The target is a DUF6455 family protein from Celeribacter sp.

Target sequence: MPMSVNPTFRGHSMLLSEMAETLGVDLAGAVRRGDIAPLDLVNRVYRCQSCSSPDICSKFIAAHKQTGARLAPCYCRNKEALEQMARVEATPSTRARSDKR

Starting binder: DEAIVARMKAAGLSKRSILKYTMIRAYLKDVKAGKVKGTPNERKFVLDIAHETRQHPEMLDFLSKDHLRVLRALIKKAKAEERAAKAKHHHN

The two are predicted to dock like this:
């Protein structure tokens, strides 16, 4: 059990961003717009670190690299949050409420 | 912000590096505004930024001098707190 060998924050921040892209979420844009605070996103990276399925996550991302996916896999600790952000990005009517006019 | 992202893309930075920069910049803006409430994950994040910027210093080229000064102060504080925690734990 080599605790000192796991660079899990960086590895999981990469997986989280790749999963977000797979679901059609632009995380950098979301942070710039203020849709998610930077420390809240950090907390989600740490939720990802508690995941027991990083290899399956990587395979899911690779399998959907070209097609994208509508739903995160069931084991994803950030499934609901990512899917909510994906719904917001797919539904520009909320974006148009105060800014388009 | 879009201009900065365009410069980073033109310089060949990956989407992941751009996300990391974006998180760092947004965090530094919140710190300067006095909006950050300390959390255990904040220190871990600052220490990760310190590690990441040593490995990939090119993202620092896109931070302002003022943001760099704030970041360096935060890293120094986080490392000092980590050392103090280890010294206390070792003493016990």
């Amino acid at each position: 059990m080599p605790m000192s060998v796991n660079p899990t924050f960086r590895g999981h921040s990469m997986l989280l961003s790749e999963m977000a892209e797979t679901l059609g979420v632009d995380l950098a844009g979301a942070v710039r717009r203020g849709d998610i605070a930077p420390l809240d996103l950090v907390n989600r990276v740490y939720r990802c670190q508690s995941c027991s399925s990083p290899d399956i996550c990587s395979k899911f991302i690779a399998a959907h690299k070209q097609t994208g996916a509508r739903l995160a896999p069931c084991y994803c600790r950030n499934k609901e949050a990512l899917e909510q952000m994906a719904r917001v990005e797919a539904t520009p009517s909320t974006r148009a409420r105060s800014d388009k006019r | 912000d879009e201009a900065i992202v365009a410069r980073m893309k033109a310089a060949g930075l990956s989407k992941r590096s751009i996300l990391k920069y974006t998180m760092i910049r947004a965090y530094l803006k919140d710190v300067k505004a006095g909006k950050v409430k300390g959390t255990p994950n904040e220190r871990k994040f600052v220490l990760d930024i310190a590690h990441e910027t040593r490995q990939h210093p090119e993202m620092l080229d896109f931070l302002s001098k003022d943001h760099l000064r704030v970041l360096r102060a935060l890293i120094k504080k986080a490392k000092a707190e980590e050392r103090a925690a280890k010294a206390k734990h070792h003493h016990n």

All structures and effects on binding described here come from computation, not from experiment.

## Variant 1: Y27L

Y27, in the binder's second helix, rests against the target's P38 and L39. What does Y27L do there?

Computed binding drops sharply, and the binder can no longer be placed with confidence. Leucine may be too short to cover the surface that tyrosine reaches. The starting design stays.

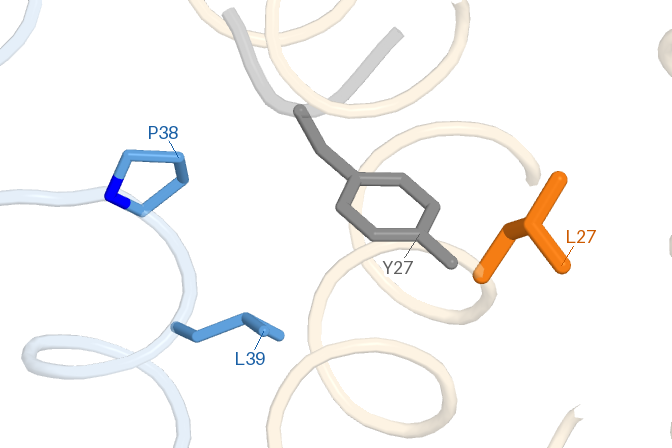
Y27L laid onto the earlier pose near the target's P38 and L39, with the old side chain gray, the new one orange and target residues blue. In every panel, a dashed line is a polar contact in that particular model; the discussion ignores those that don't recur across predictions.

## Variant 2: T22K and K44P

The binder's T22 (second helix) touches the target's A28 and V31, and its K44 (third helix) touches the target's Y46. How does T22K with K44P fare?

The calculation strongly disfavors the pair and yields no reliable complex. Lysine may crowd a nonpolar patch, and proline may distort the helix, but their effects cannot be separated. Neither is kept.

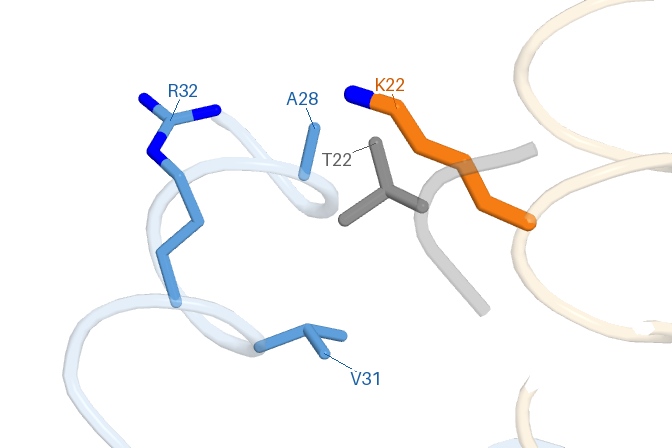
T22K beside the target's A28, V31 and R32.

## Variant 3: F45L

In the binder's third helix, F45 meets the target's F9, L39 and V42. What follows from F45L?

Computed binding falls steeply, leaving the pose uncertain. The broad ring probably bridges these nonpolar residues in a way leucine cannot. F45 stays.

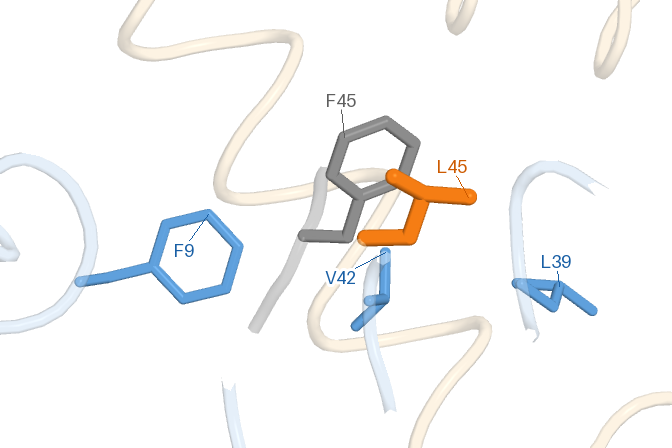
F45L with the target's F9, L39 and V42.

## Variant 4: L19F

L19, in the binder's second helix, lies against the target's L27 and A28. How does the ring introduced by L19F fit?

The calculation disfavors it, so L19 stays. F19 keeps A28 but trades L27 for the target's S13 and S17. The binder's K20 also comes near the like-charged target R10, while binder H51 stops packing against that arginine. The ring seems to push into more polar surroundings and shift the interface.

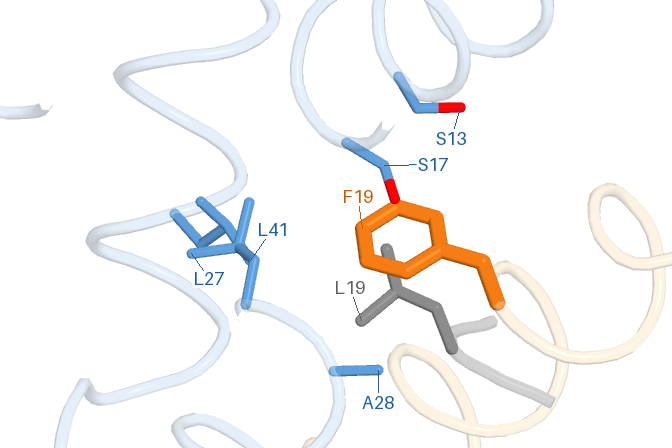
L19F among the target's S13, S17, L27, A28 and L41.

## Variant 5: D48S

The binder's D48, in the third helix, leans on the target's F9. What is the effect of D48S?

Computed binding goes far down, with no dependable pose, and the edit is dropped. Serine has less reach and no charge, though the F9 contact alone hardly explains so large a loss.

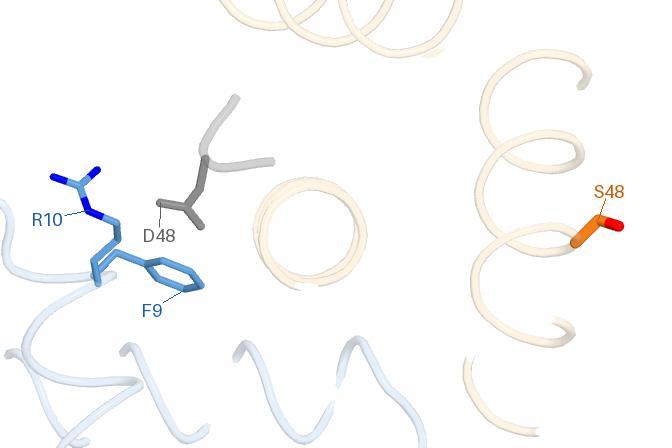
D48S laid onto the earlier pose near the target's F9 and R10.

## Variant 6: K88A

K88, in the binder's fifth helix, has no lasting contact with the target. Does K88A matter?

It does: computed binding goes up, and this becomes the best design so far. A88 makes no steady contact either, but the binder's K20 gains a hydrogen bond to the backbone of the target's F9. The contacts do not show how the distant edit brings this about.

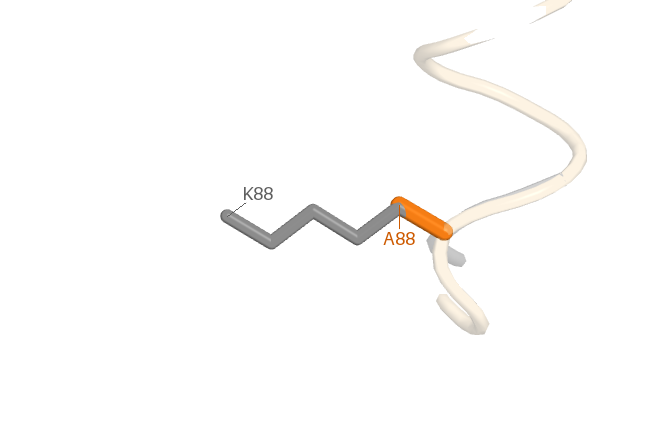
K88A, with the old binder laid onto the new pose and no target residue close enough to draw.

## Variant 7: K20M and K44R

The binder's K20, in the second helix, touches the target's F9 and hydrogen-bonds to its backbone. Binder K44 touches the target's Y46 and has a backbone hydrogen bond with it. What comes of K20M with K44R?

The calculation favors the pair, and both carry forward. M20 keeps the F9 packing without the hydrogen bond. R44 keeps both Y46 contacts and adds a hydrogen bond to the target's Q49.

Elsewhere, binder E2 forms a salt bridge with target R32, binder S14 hydrogen-bonds to target R10, and binder K15 meets target M14, while binder L19 leaves target L27. Methionine plausibly suits the aromatic neighbor and arginine offers more hydrogen-bond donors, but neither can be credited alone.

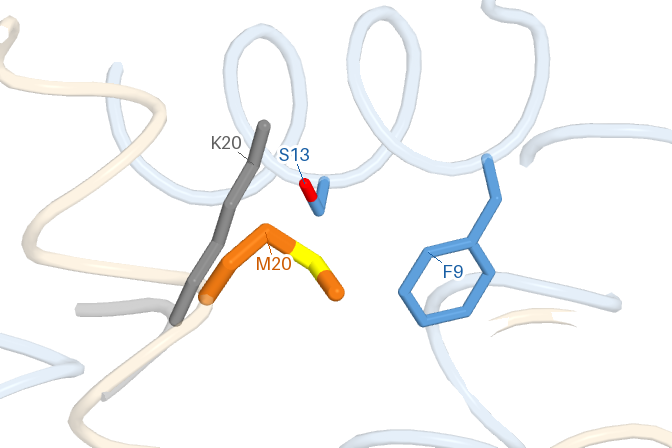
K20M near the target's F9 and S13.

## Variant 8: T22L

The binder's T22 now touches the target's A28, V31 and R32. How does this site respond to T22L?

Computed binding is much lower than for the best design so far, and no trustworthy pose emerges. Leucine matches the nonpolar neighbors, so size is the likelier problem, as it may have been for lysine. The edit is discarded.

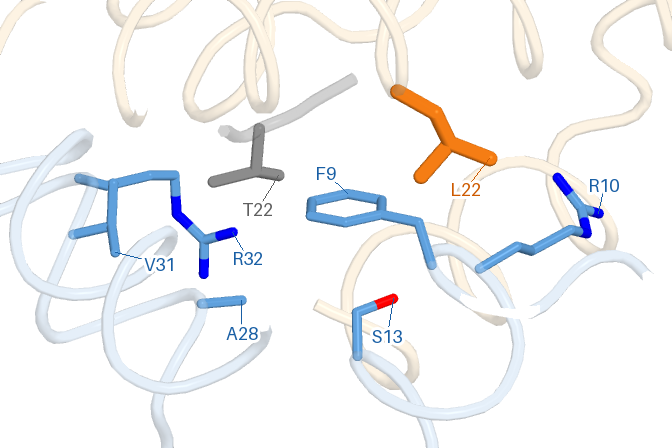
T22L laid onto the earlier pose, with the target's F9, R10, S13, A28, V31 and R32.

## Variant 9: Y27F

Binder Y27 still sits against the target's P38 and L39. What happens when Y27F keeps the ring and removes the hydroxyl?

The variant is heavily disfavored by the calculation, which cannot settle on a complex. Together with Y27L, this suggests that the whole tyrosine matters, although its contacts with the target reveal no role for the hydroxyl. Y27 stays.

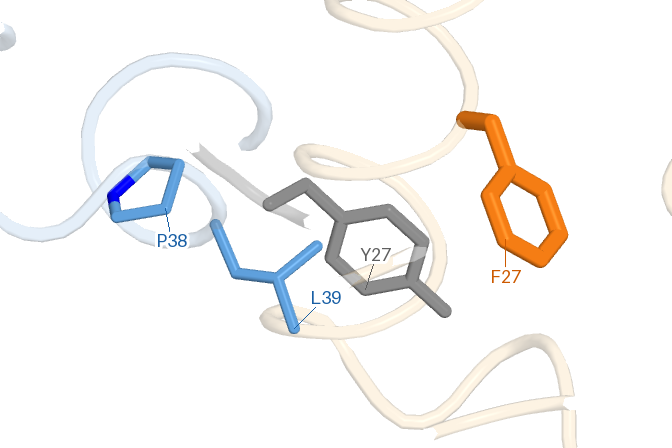
Y27F laid onto the earlier pose beside the target's P38 and L39.

## Variant 10: D48H

In the best design so far, D48 touches the target's F9 and hydrogen-bonds to the target's Y46. Where does D48H lead?

Computed binding goes down, so D48 stays. H48 keeps F9 but loses the bond to Y46. Binder L19 and M23 pick up target L27 and P38, respectively, while the contacts that binder E2, S14 and K15 gained in variant 7 disappear. Aspartate may accept the Y46 hydrogen bond at a reach that neither histidine nor serine matches.

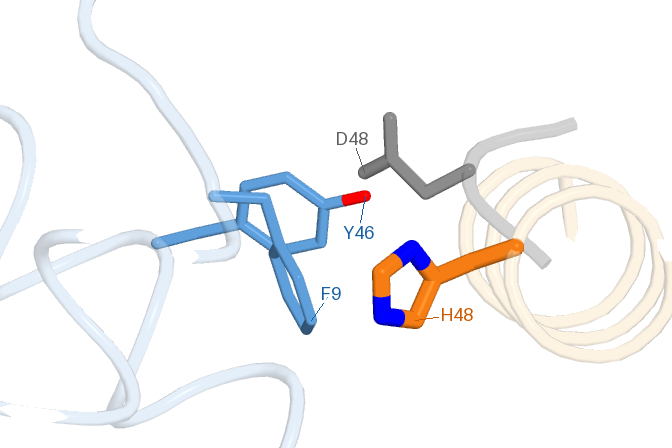
D48H with the target's F9 and Y46.

## Variant 11: F45M and D48A

Binder F45 touches the target's F9, L39 and V42 and has a backbone hydrogen bond with its Y46, while binder D48 engages F9 and Y46. What do F45M and D48A do together?

Computed binding plunges, and the binder's placement becomes unreliable. Losing either the ring or the carboxylate could be responsible, given the earlier single edits at these positions. Neither edit is kept.

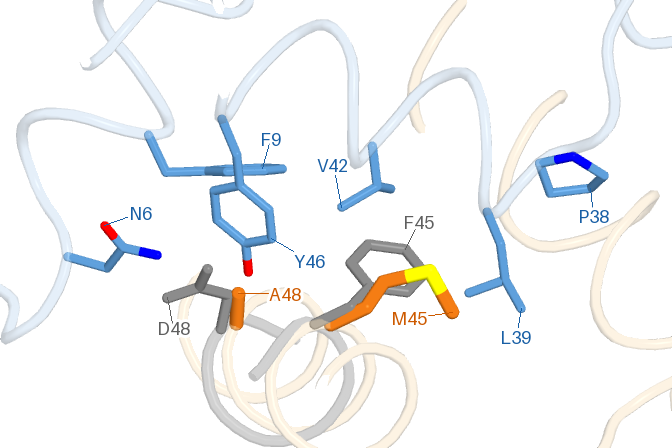
F45M and D48A among the target's N6, F9, P38, L39, V42 and Y46.

## Variant 12: A26Y

A26, in the binder's second helix, touches the target's P38. What does the much larger side chain of A26Y change?

Computed binding holds about level, and A26 is retained. Y26 reaches the target's V31 and R32 instead of P38. Binder Y27 and D30 also lose P38, and binder E2 loses its salt bridge to R32. The gains and losses seem to cancel.

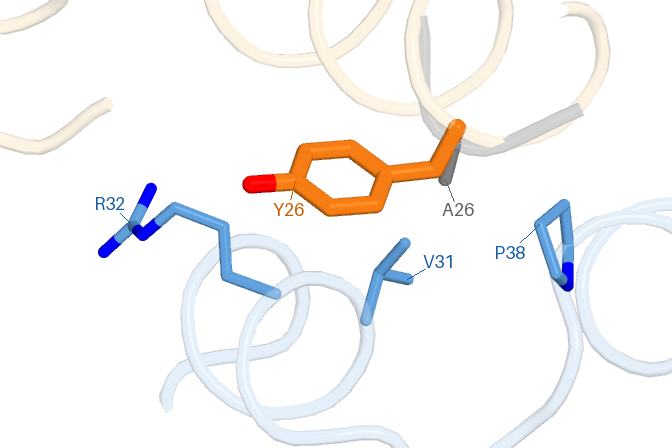
A26Y near the target's V31, R32 and P38.

## Variant 13: A26L and N41L

Binder A26 meets the target's P38, while binder N41, in the third helix, hydrogen-bonds to the target's N43 and touches its Y46. How does A26L with N41L compare?

The pair is disfavored by the calculation and set aside. L26 touches the target's V31 and P38, and L41 lies against N43 and Y46 without the hydrogen bond. Binder L19 regains target L27, but the same E2, S14 and K15 contacts vanish as in variant 10. Since position 26 tolerated tyrosine, the lost N41 bond is a plausible cause, though it is not tested alone.

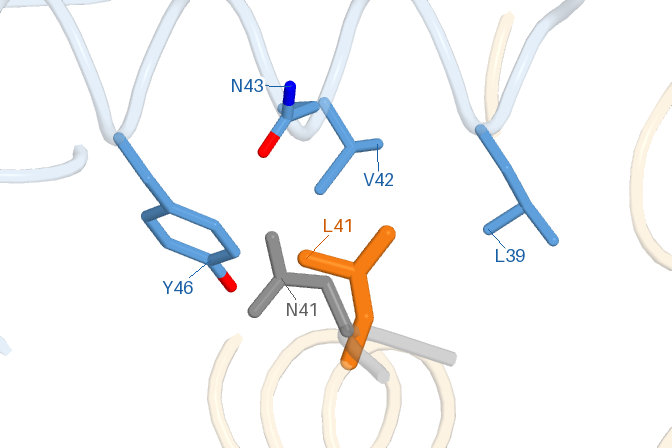
N41L with the target's L39, V42, N43 and Y46.

## Variant 14: R16A

R16, in the binder's second helix, lies against the target's R10 and M14, bringing two positive charges close. What results from R16A?

Computed binding goes up, giving a new best design so far. A16 still touches both residues, and binder L19 gains target M14. Binder E2 loses its salt bridge, and binder M23 loses target V42. Relief of the repulsion with R10 probably outweighs these losses.

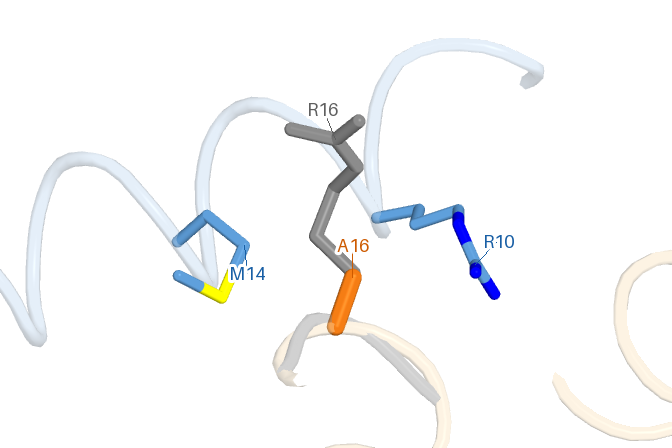
R16A beside the target's R10 and M14.

## Variant 15: S17D and T22A

In the binder's second helix, S17 hydrogen-bonds to the target's R10, and T22 touches the target's A28 and V31. What is the effect of S17D with T22A?

The calculation favors this variant, and both edits carry forward. D17 forms a salt bridge with R10, and A22 touches only A28. Binder A16, L19 and M20 gain target S13, L27 and R10, respectively, while binder V5, L19 and D30 lose target R32, M14 and P38. Charge pairing and a smaller residue at a seemingly tight site could both help, but their shares are unknown.

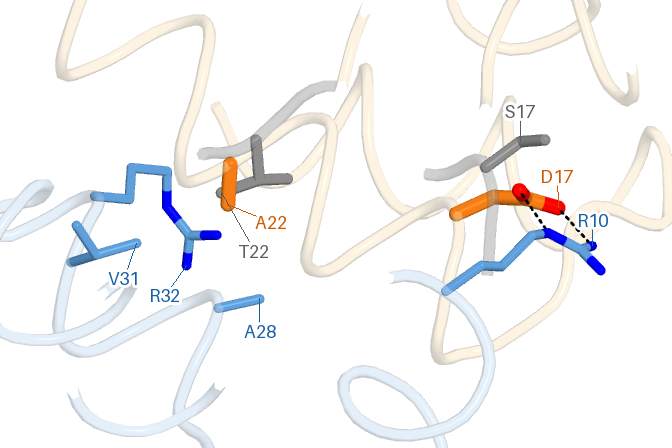
T22A and S17D with the target's R10, A28, V31 and R32.

## Variant 16: D1Y and A16V

D1, at the binder's flexible start, only grazes the target's R32, and binder A16 sits against the target's R10, S13 and M14. How does D1Y with A16V turn out?

Computed binding goes down by a wide margin, and neither edit is kept. Y1 rests on R32, and V16 keeps R10 and M14 but loses S13. Binder E52 gains a salt bridge to target R10, and binder F45 meets target L39. However, binder S14 and M20 lose their R10 contacts, and binder M23 loses target V42. Valine branches near the backbone and may fit this helical site poorly, but D1Y could also contribute.

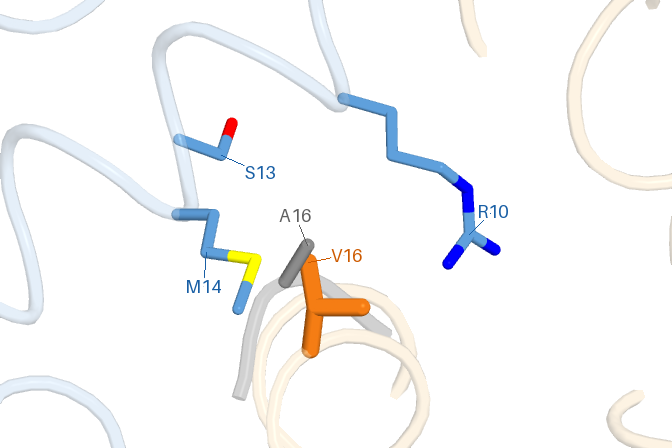
A16V near the target's R10, S13 and M14.

## What the predictions favor

The best design overall is variant 15, carrying R16A, S17D, K20M, T22A, K44R and K88A. Its predicted binding is far better than that of the starting design, and its interface is modelled with confidence.

Final binder: DEAIVARMKAAGLSKADILMYAMIRAYLKDVKAGKVKGTPNERRFVLDIAHETRQHPEMLDFLSKDHLRVLRALIKKAKAEERAAKAAHHHN

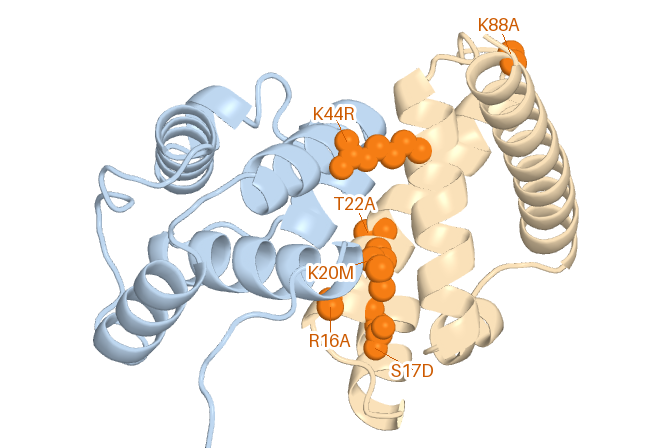
The whole final complex, with the target pale blue, the binder pale orange and side chains that differ from the start as orange spheres.

The predictions favor a binder whose second and third helices cover the target's nonpolar surface. That means Y27 against the target's P38 and L39, F45 against its F9 and V42, and L19 against its L27 and A28, with binder M20 and M23 also meeting target F9. Leucine at 27 or 45, phenylalanine at 27 or 19, and long side chains at 22 are best avoided. Alanine at 22 appears in the best design, while position 26 is more forgiving of size.

Around this core, the predictions favor polar partners: binder D48 for the target's Y46 and, less certainly, binder N41 for its N43. Near the target's R10, they favor alanine over arginine at binder position 16, and the best design pairs that target arginine with aspartate at 17. The evidence for D17, M20, A22 and R44 comes only from paired edits, and the computed benefit of A88 remains unexplained.